# A minibinder on the helical face of a GGDEF domain

The binder covered a largely helical surface of a GGDEF domain-containing protein from Oceanobacillus, where a patch of leucines and aromatic rings lies within a rim of charged side chains. The 68-residue starting design laid its first helix across this patch, with a loop and a second helix touching one edge.

Target sequence: MTGVNNRIAFLRSLKNIEGTLDKKYILAIVDIDNFKKINDTWGHYSGDECIVQFSRVLKENSEKYTPYRYGGDEFCLIFQDIDLEEAEEICGRIQEQLNKVDIKKLPDLNLTTSIGMAVYIDEMEVSEWFGCADRALYQAKEVRNAIRVY

Starting binder: SPEALARIERETRLAFRVLGLEKAIEVAVSAEERGPDQDPNAPEPEEVVDEFEVAEREALREAIALFQ

A model of the two together, with the target as the first chain:
């Protein structure tokens, strides 16, 4: 429906990355701010529209790094062979473009995202890598509409 | 202290997410390796992973309630 990879595809990609030495990876976990509140206030159809718009913004602004839908309102990006500054710039553009989305049925909604990022370090288990990005995401969520790096 | 309880709650949530990810990876990889001799009525890997996620949320909710 959204045109992004699913959770199974994400999990398999993590396994394929584990133990690689010649490539540089950066994980970004992207979460829609206040998604439960959006559903509670405007209903599930409005929440679904937010997912559709969010998915489109991600696809349009993630260049060659196809996003994965990890859960209902959580998405992941895996960057390969670029540095952290460049990955942060891509994530920043995603946030800028999301702020421009105008959902006609929800004119007062300011759709934003929180992003946690972590660099894959050699010999790291992919579950540890995910945990680092998740800690950064938690910090981003304390402010919202923010990017944090582990 | 309230700060210590908040930290424990955060670390508990993180631990559950990491353990859940590890189990979900095993499911995703195992389903890929089994191939076409699967029972056609067996649940799809996404359904199994989703069931683990639901169970994790419930277990996390119960664990947090015990600290309060």
């Amino acid at each position: 429906m959204t045109g992004v990879n699913n959770r199974i595809a994400f999990l398999r990609s993590l396994k394929n990355i584990e133990g690689t030495l010649d490539k540089k990876y950066i994980l970004a976990i992207v979460d829609i701010d206040n998604f439960k509140k959006i559903n509670d206030t405007w209903g599930h159809y409005s929440g679904d529209e937010c997912i559709v718009q969010f998915s489109r913004v991600l696809k349009e602004n993630s260049e060659k790094y196809t996003p994965y839908r990890y859960g209902g309102d959580e998405f992941c990006l895996i960057f390969q062979d670029i540095d952290l500054e460049e990955a942060e710039e891509i994530c920043g553009r995603i946030q800028e473009q999301l702020n421009k989305v105008d959902i006609k049925k929800l004119p007062d909604l300011n759709l934003t995202t929180s992003i946690g990022m972590a660099v894959y370090i050699d010999e790291m288990e992919v579950s540890e890598w995910f945990g680092c990005a998740d800690r950064a995401l938690y910090q981003a969520k304390e402010v919202r509409n923010a990017i944090r790096v582990y | 202290s309230p700060e210590a309880l908040a930290r424990i709650e955060r670390e508990t949530r993180l631990a559950f997410r990491v353990l859940g990810l590890e189990k979900a990876i095993e499911v995703a990889v195992s389903a890929e390796e089994r191939g076409p001799d699967q029972d056609p009525n067996a649940p799809e890997p996404e359904e199994v992973v989703d069931e683990f996620e639901v169970a994790e949320r419930e277990a996390l909710r119960e664990a947090i309630a015990l600290f309060q």

All structures and effects here were computed rather than measured, each outcome reflecting how a structure prediction model rated the interface. Every mutant was made from the running best, initially the starting design.

## The hydrophobic patch and its flank

L21P replaced a first-helix leucine nestled among target L11, L14, Y70, S127 and F130. As a result, much of the predicted affinity was lost. The model could no longer place the binder reliably. Proline would both empty this hydrophobic site and remove a helical backbone hydrogen bond, and either could explain the loss.

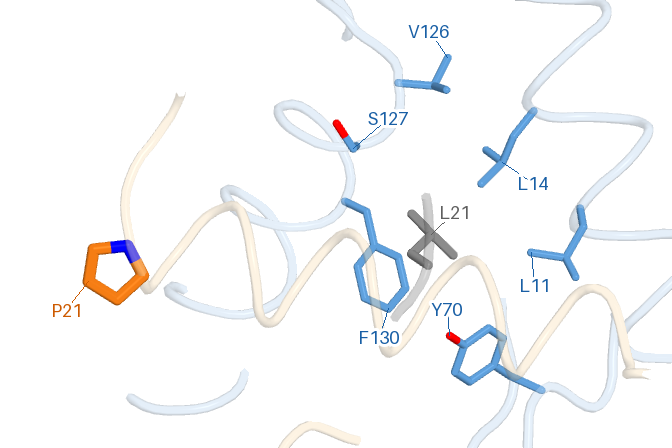
L21P overlaid on the earlier pose near target L11, L14, Y70 and F130, with the old side chain gray, the new one orange and target residues blue. Dashes in these pictures mark polar contacts in a single prediction; some don't hold up in repeat predictions, and the text doesn't count them.

V49N changed a second-helix valine that rested against target R7. Versus the running best, it was predicted to bind far worse. No dependable pose emerged, perhaps because asparagine is a poor partner for the aliphatic stem of arginine and a weak helix former.

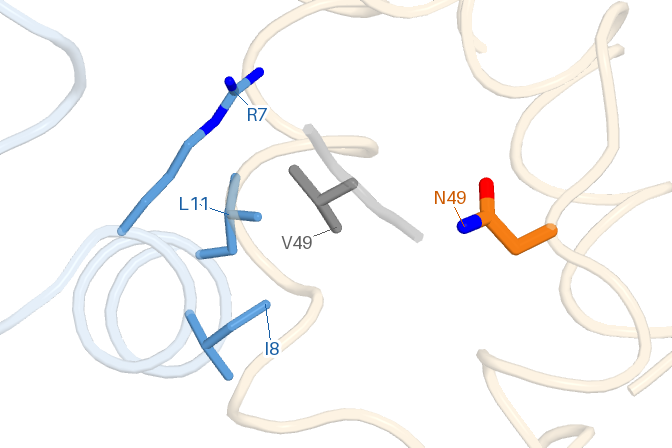
V49N overlaid on the earlier pose, beside target R7, I8 and L11.

V18T+A24V altered two first-helix residues, which touched target S127 and L11 respectively. Bearing both substitutions, the binder was expected to bind much less strongly. Its placement became uncertain. A hydroxyl at 18 or a branched side chain at 24 may have disturbed the packing, but neither was tested alone.

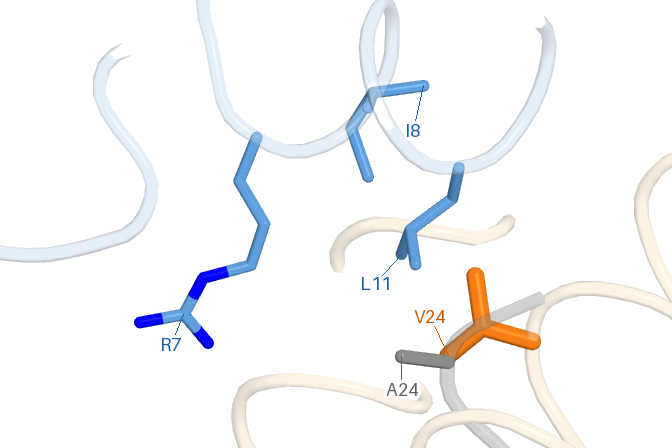
A24V with target R7, I8 and L11.

## The edge around target R7, I8 and R12

E32F+P45K replaced a glutamate salt-bridged to target R12 and a loop proline lying against target I8. Per the model, the pair probably lowered affinity sharply. Without a trustworthy pose, the cause remained open, although lysine could have loosened the loop while bringing positive charge to an already basic edge.

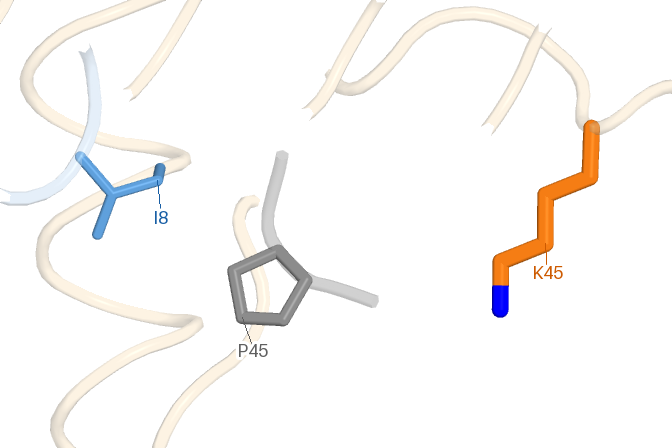
P45K superimposed on the earlier pose, next to target I8.

E46M changed a second-helix glutamate that only grazed target R7 and I8. With methionine introduced, predicted affinity fell. The binding geometry was no longer well defined, a result that such marginal contacts do not explain.

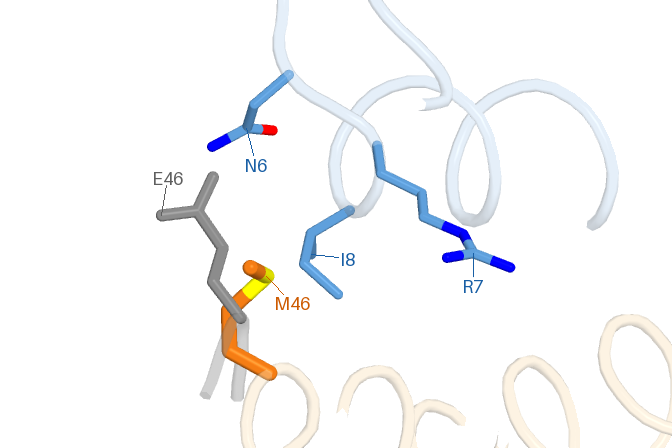
E46M with target N6, R7 and I8.

E46S put serine at the same peripheral position. By the model's reckoning, this mutant was about as good a binder as the running best, and it was not kept. Residue 46 now made a backbone hydrogen bond to target R7. The carboxylate thus seemed dispensable, suggesting that methionine's cost came from its own shape or hydrophobicity.

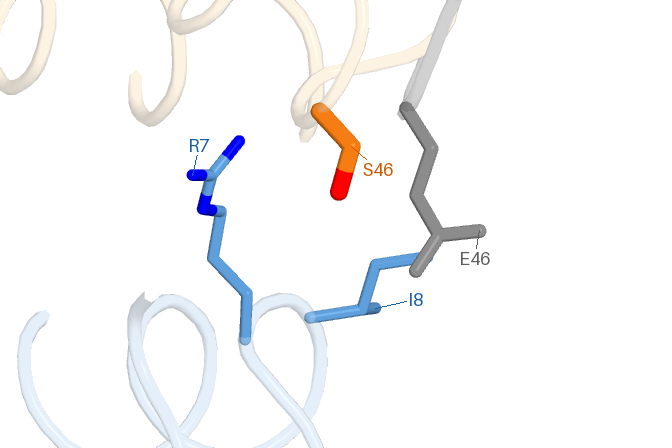
E46S near target R7 and I8, with the old binder laid onto the new pose.

A31L+D50G replaced an alanine with no lasting target contact and an aspartate that brushed target R7. The result was a large loss of computed affinity. The model settled on no convincing pose. Glycine may have weakened the second helix, or leucine may have crowded its neighbors.

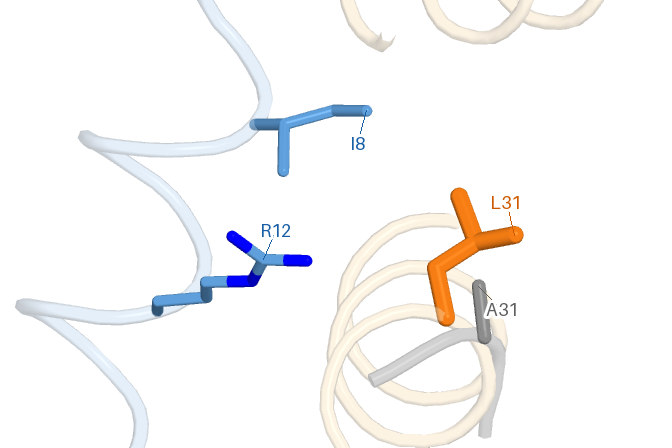
A31L with target I8 and R12.

A31I changed that first-helix alanine alone. Compared with the running best, it bound far worse in the prediction. The pose was again unreliable. Target contacts offer no explanation, but both mutants at 31 fit the idea that there was little room for a larger side chain.

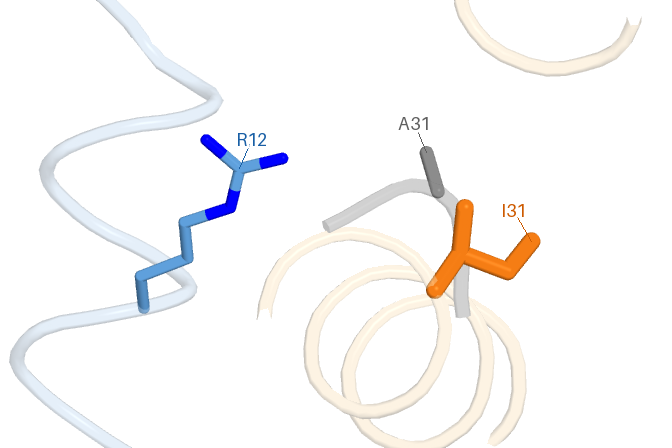
A31I overlaid on the earlier pose, near target R12.

P45Y+E53Y put tyrosines in place of the proline on target I8 and a glutamate paired with target R7. Carrying them, the binder was predicted to hold the target much more weakly. It could not be positioned with confidence. Both mutants lacking P45 therefore fared poorly, hinting that its rigid ring mattered, though losing the salt bridge could also account for this one.

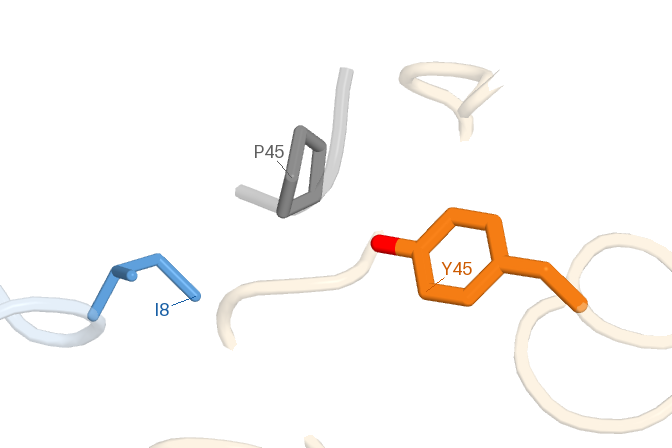
P45Y superimposed on the earlier pose, beside target I8.

E32Q+F52L neutralized the glutamate bridged to target R12 and shrank a second-helix phenylalanine that had no consistent target contact. According to the model, this probably boosted affinity greatly, and the mutant became the running best. Q32 still lay against R12 without the salt bridge, while L52 made no stable contact. These contacts do not explain the gain. Leucine might have let the binder's helices settle together better, but neither substitution can be credited alone.

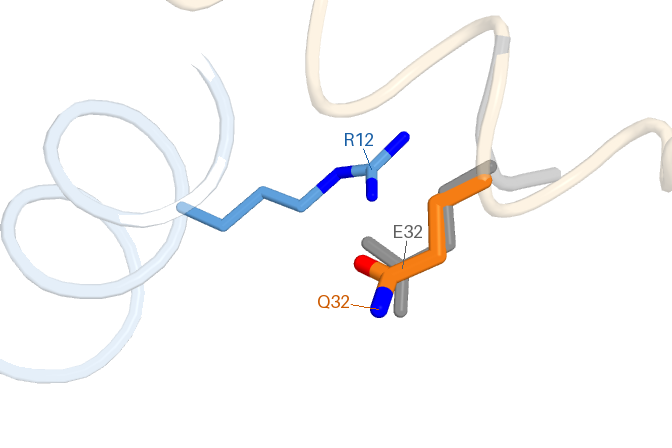
E32Q with target R12.

## Along the binder's first helix

R13N+I25Q replaced an arginine salt-bridged to target D134 and an isoleucine packed against target L11, L14 and K15. With these introduced, modelled affinity fell steeply. N13 lost the bridge, and Q25 engaged only L11, through packing and a hydrogen bond to its backbone. The binder shifted, its loop reaching target N6 while V29 and P45 left target K15 and I8. The new contacts apparently could not repay the lost charge pairing and nonpolar cover.

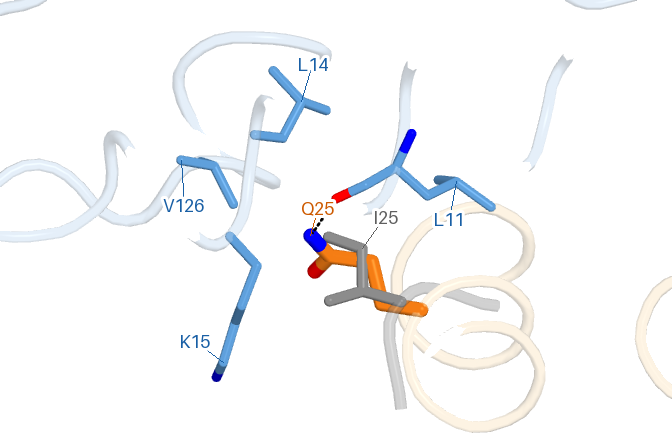
I25Q with target L11, L14, K15 and V126.

G20Y placed a ring where glycine had made no persistent target contact. The model judged this mutant a stronger binder than the running best, and it was carried forward. Y20 packed against target Y70 and hydrogen-bonded to target R7, while binder V49 traded R7 for target I8. Tyrosine probably suited this boundary by offering a ring to the patch and a hydroxyl to the rim. Replacing glycine may also have steadied the helix.

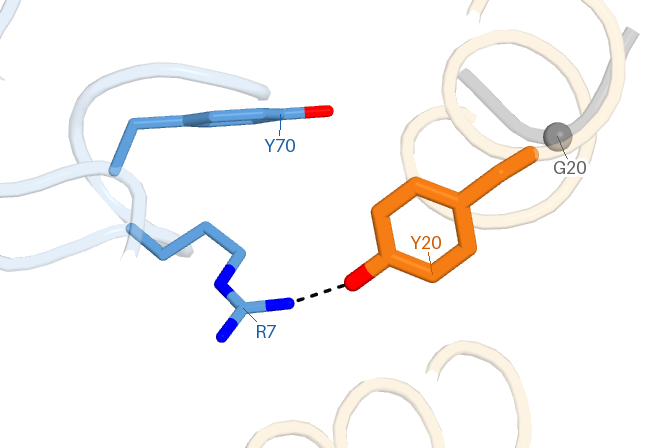
G20Y with target R7 and Y70.

E11F+E46A removed two glutamates, the first paired with target R135 and the second by now resting on target I8. In consequence, predicted affinity was greatly reduced. No credible pose remained. Since serine had been tolerated at 46, the lost R135 salt bridge is the likelier cause, although that earlier test used a different background.

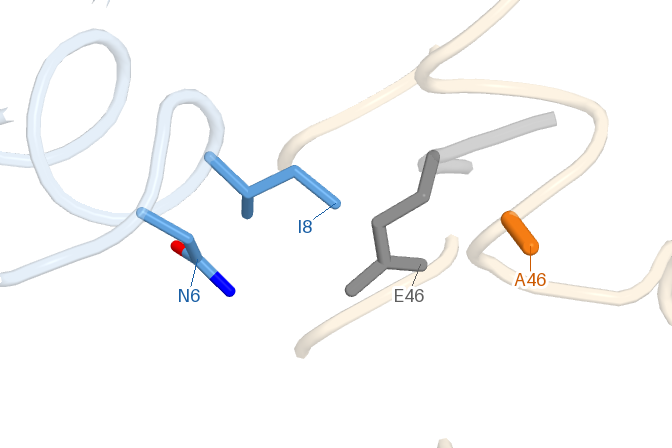
E46A with target N6 and I8.

Y20W+L21F enlarged both the tyrosine spanning target R7 and Y70 and the leucine in the central patch. Against the running best, the mutant was computed to bind far worse. W20 held neither of the tyrosine's contacts. F21 kept the leucine's partners and added target V126, but binder L14 lost target G131 and binder I25 lost target L14. The larger rings may have propped the helix away from the surface.

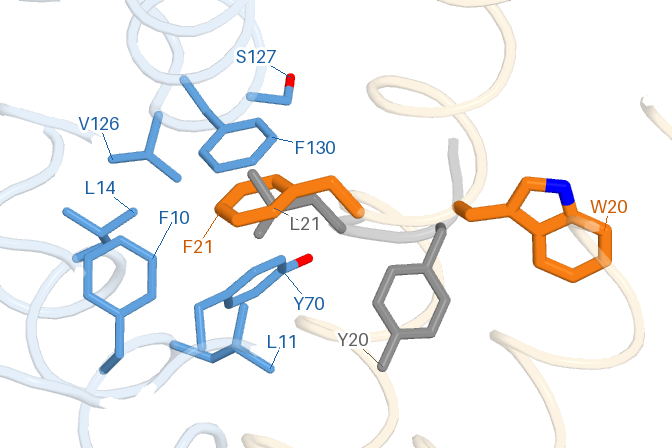
Y20W+L21F among target L11, L14, Y70, V126 and F130.

## The binder's loop and the ends of the interface

N41Q+A42G changed two loop residues, neither in regular contact with the target. Bearing this pair, the binder was predicted to bind more strongly, and it became the running best. Q41 lay along target G3, V4 and N5. Target N6 gained hydrogen bonds from the backbone of binder G42 and P40, along with packing from binder E44. Meanwhile, binder E46 and V49 left target I8, and binder D50 lost a salt bridge to target R7. Glycine's flexibility and glutamine's reach may together have fitted one loop to the other.

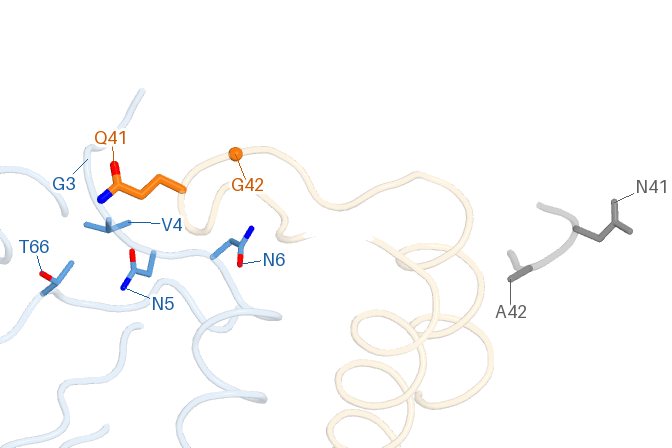
N41Q+A42G near target G3, V4, N5 and N6, with the old binder laid onto the new pose.

R10G+L52Y replaced an arginine lying on target Y138 and a leucine that just skimmed target R7, I8 and L11. Per the model, this probably cut affinity substantially. G10 scarcely reached Y138, and Y52 found no stable partner. The binder moved, gaining contacts through R13 and E46 but losing those of Y20 and the backbone pairing of P40 with target N6. Helix fraying at 10 and crowding at 52 are both plausible.

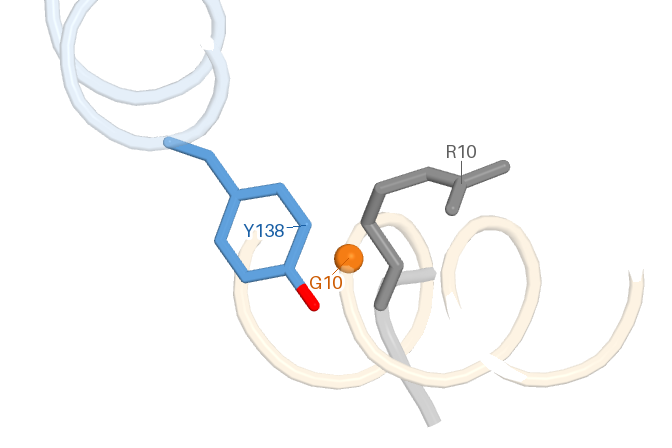
R10G with target Y138.

A28G+E44Q changed an alanine tucked against target I8 and L11, and a loop glutamate that touched target N6 and I8 and hydrogen-bonded to the backbone of target R7. With both introduced, expected affinity dropped sharply. G28 retained only the backbone hydrogen bond to target R12, and Q44 disengaged. Binder P40 also let go of target N6, and Q41 of target V4. The methyl group, the carboxylate or both had probably helped seat this end of the binder.

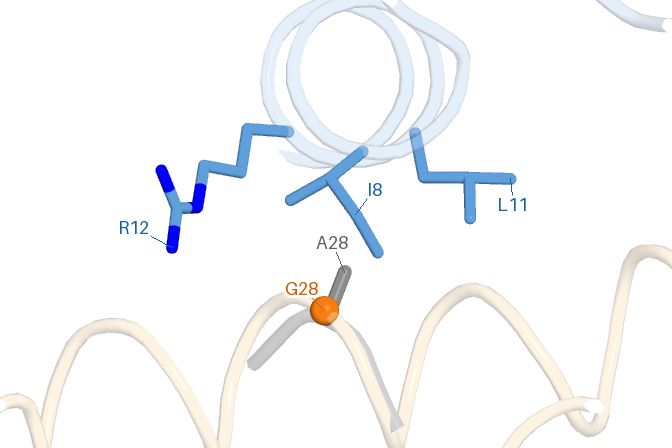
A28G with target I8, L11 and R12.

## The interface as a whole

The best design carried G20Y+E32Q+N41Q+A42G+F52L. It had a confidently modelled interface and was predicted to bind far better than the starting design.

Final binder: SPEALARIERETRLAFRVLYLEKAIEVAVSAQERGPDQDPQGPEPEEVVDELEVAEREALREAIALFQ

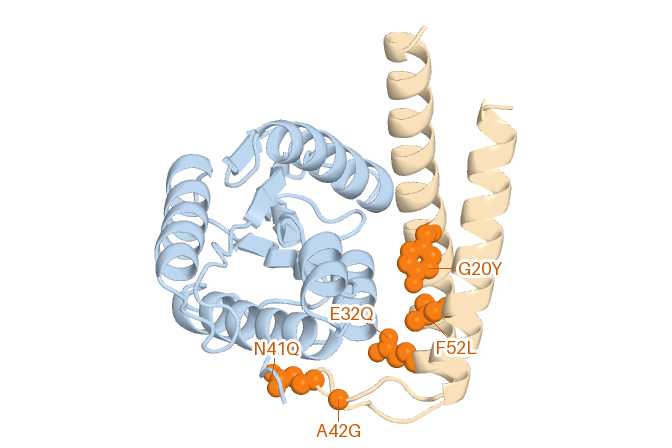
The final complex, with the target pale blue, the binder pale orange and side chains that differ from the start as orange spheres.

The predictions favored a helix presenting aliphatic side chains to the target's hydrophobic patch, with leucine at 21 supported by I25 and small alanines at 24 and 28. Tyrosine at 20 linked target Y70 and R7. At the rim, the preferred design kept R10 on target Y138, E11 opposite target R135, and R13 and R17 opposite target D134. Its loop met target G3 through I8 using P40, Q41, G42 and an acidic E44. Q32 and L52 were favored as a pair. Much of this rests on double mutants, and R17 was never varied.

Single substitutions argued against proline at binder position 21, isoleucine at 31, methionine at 46 and asparagine at 49. More tentatively, the paired predictions disfavored larger rings at 20 and 21, new glycines within the helices, replacement of P45, and polar side chains facing the hydrophobic patch.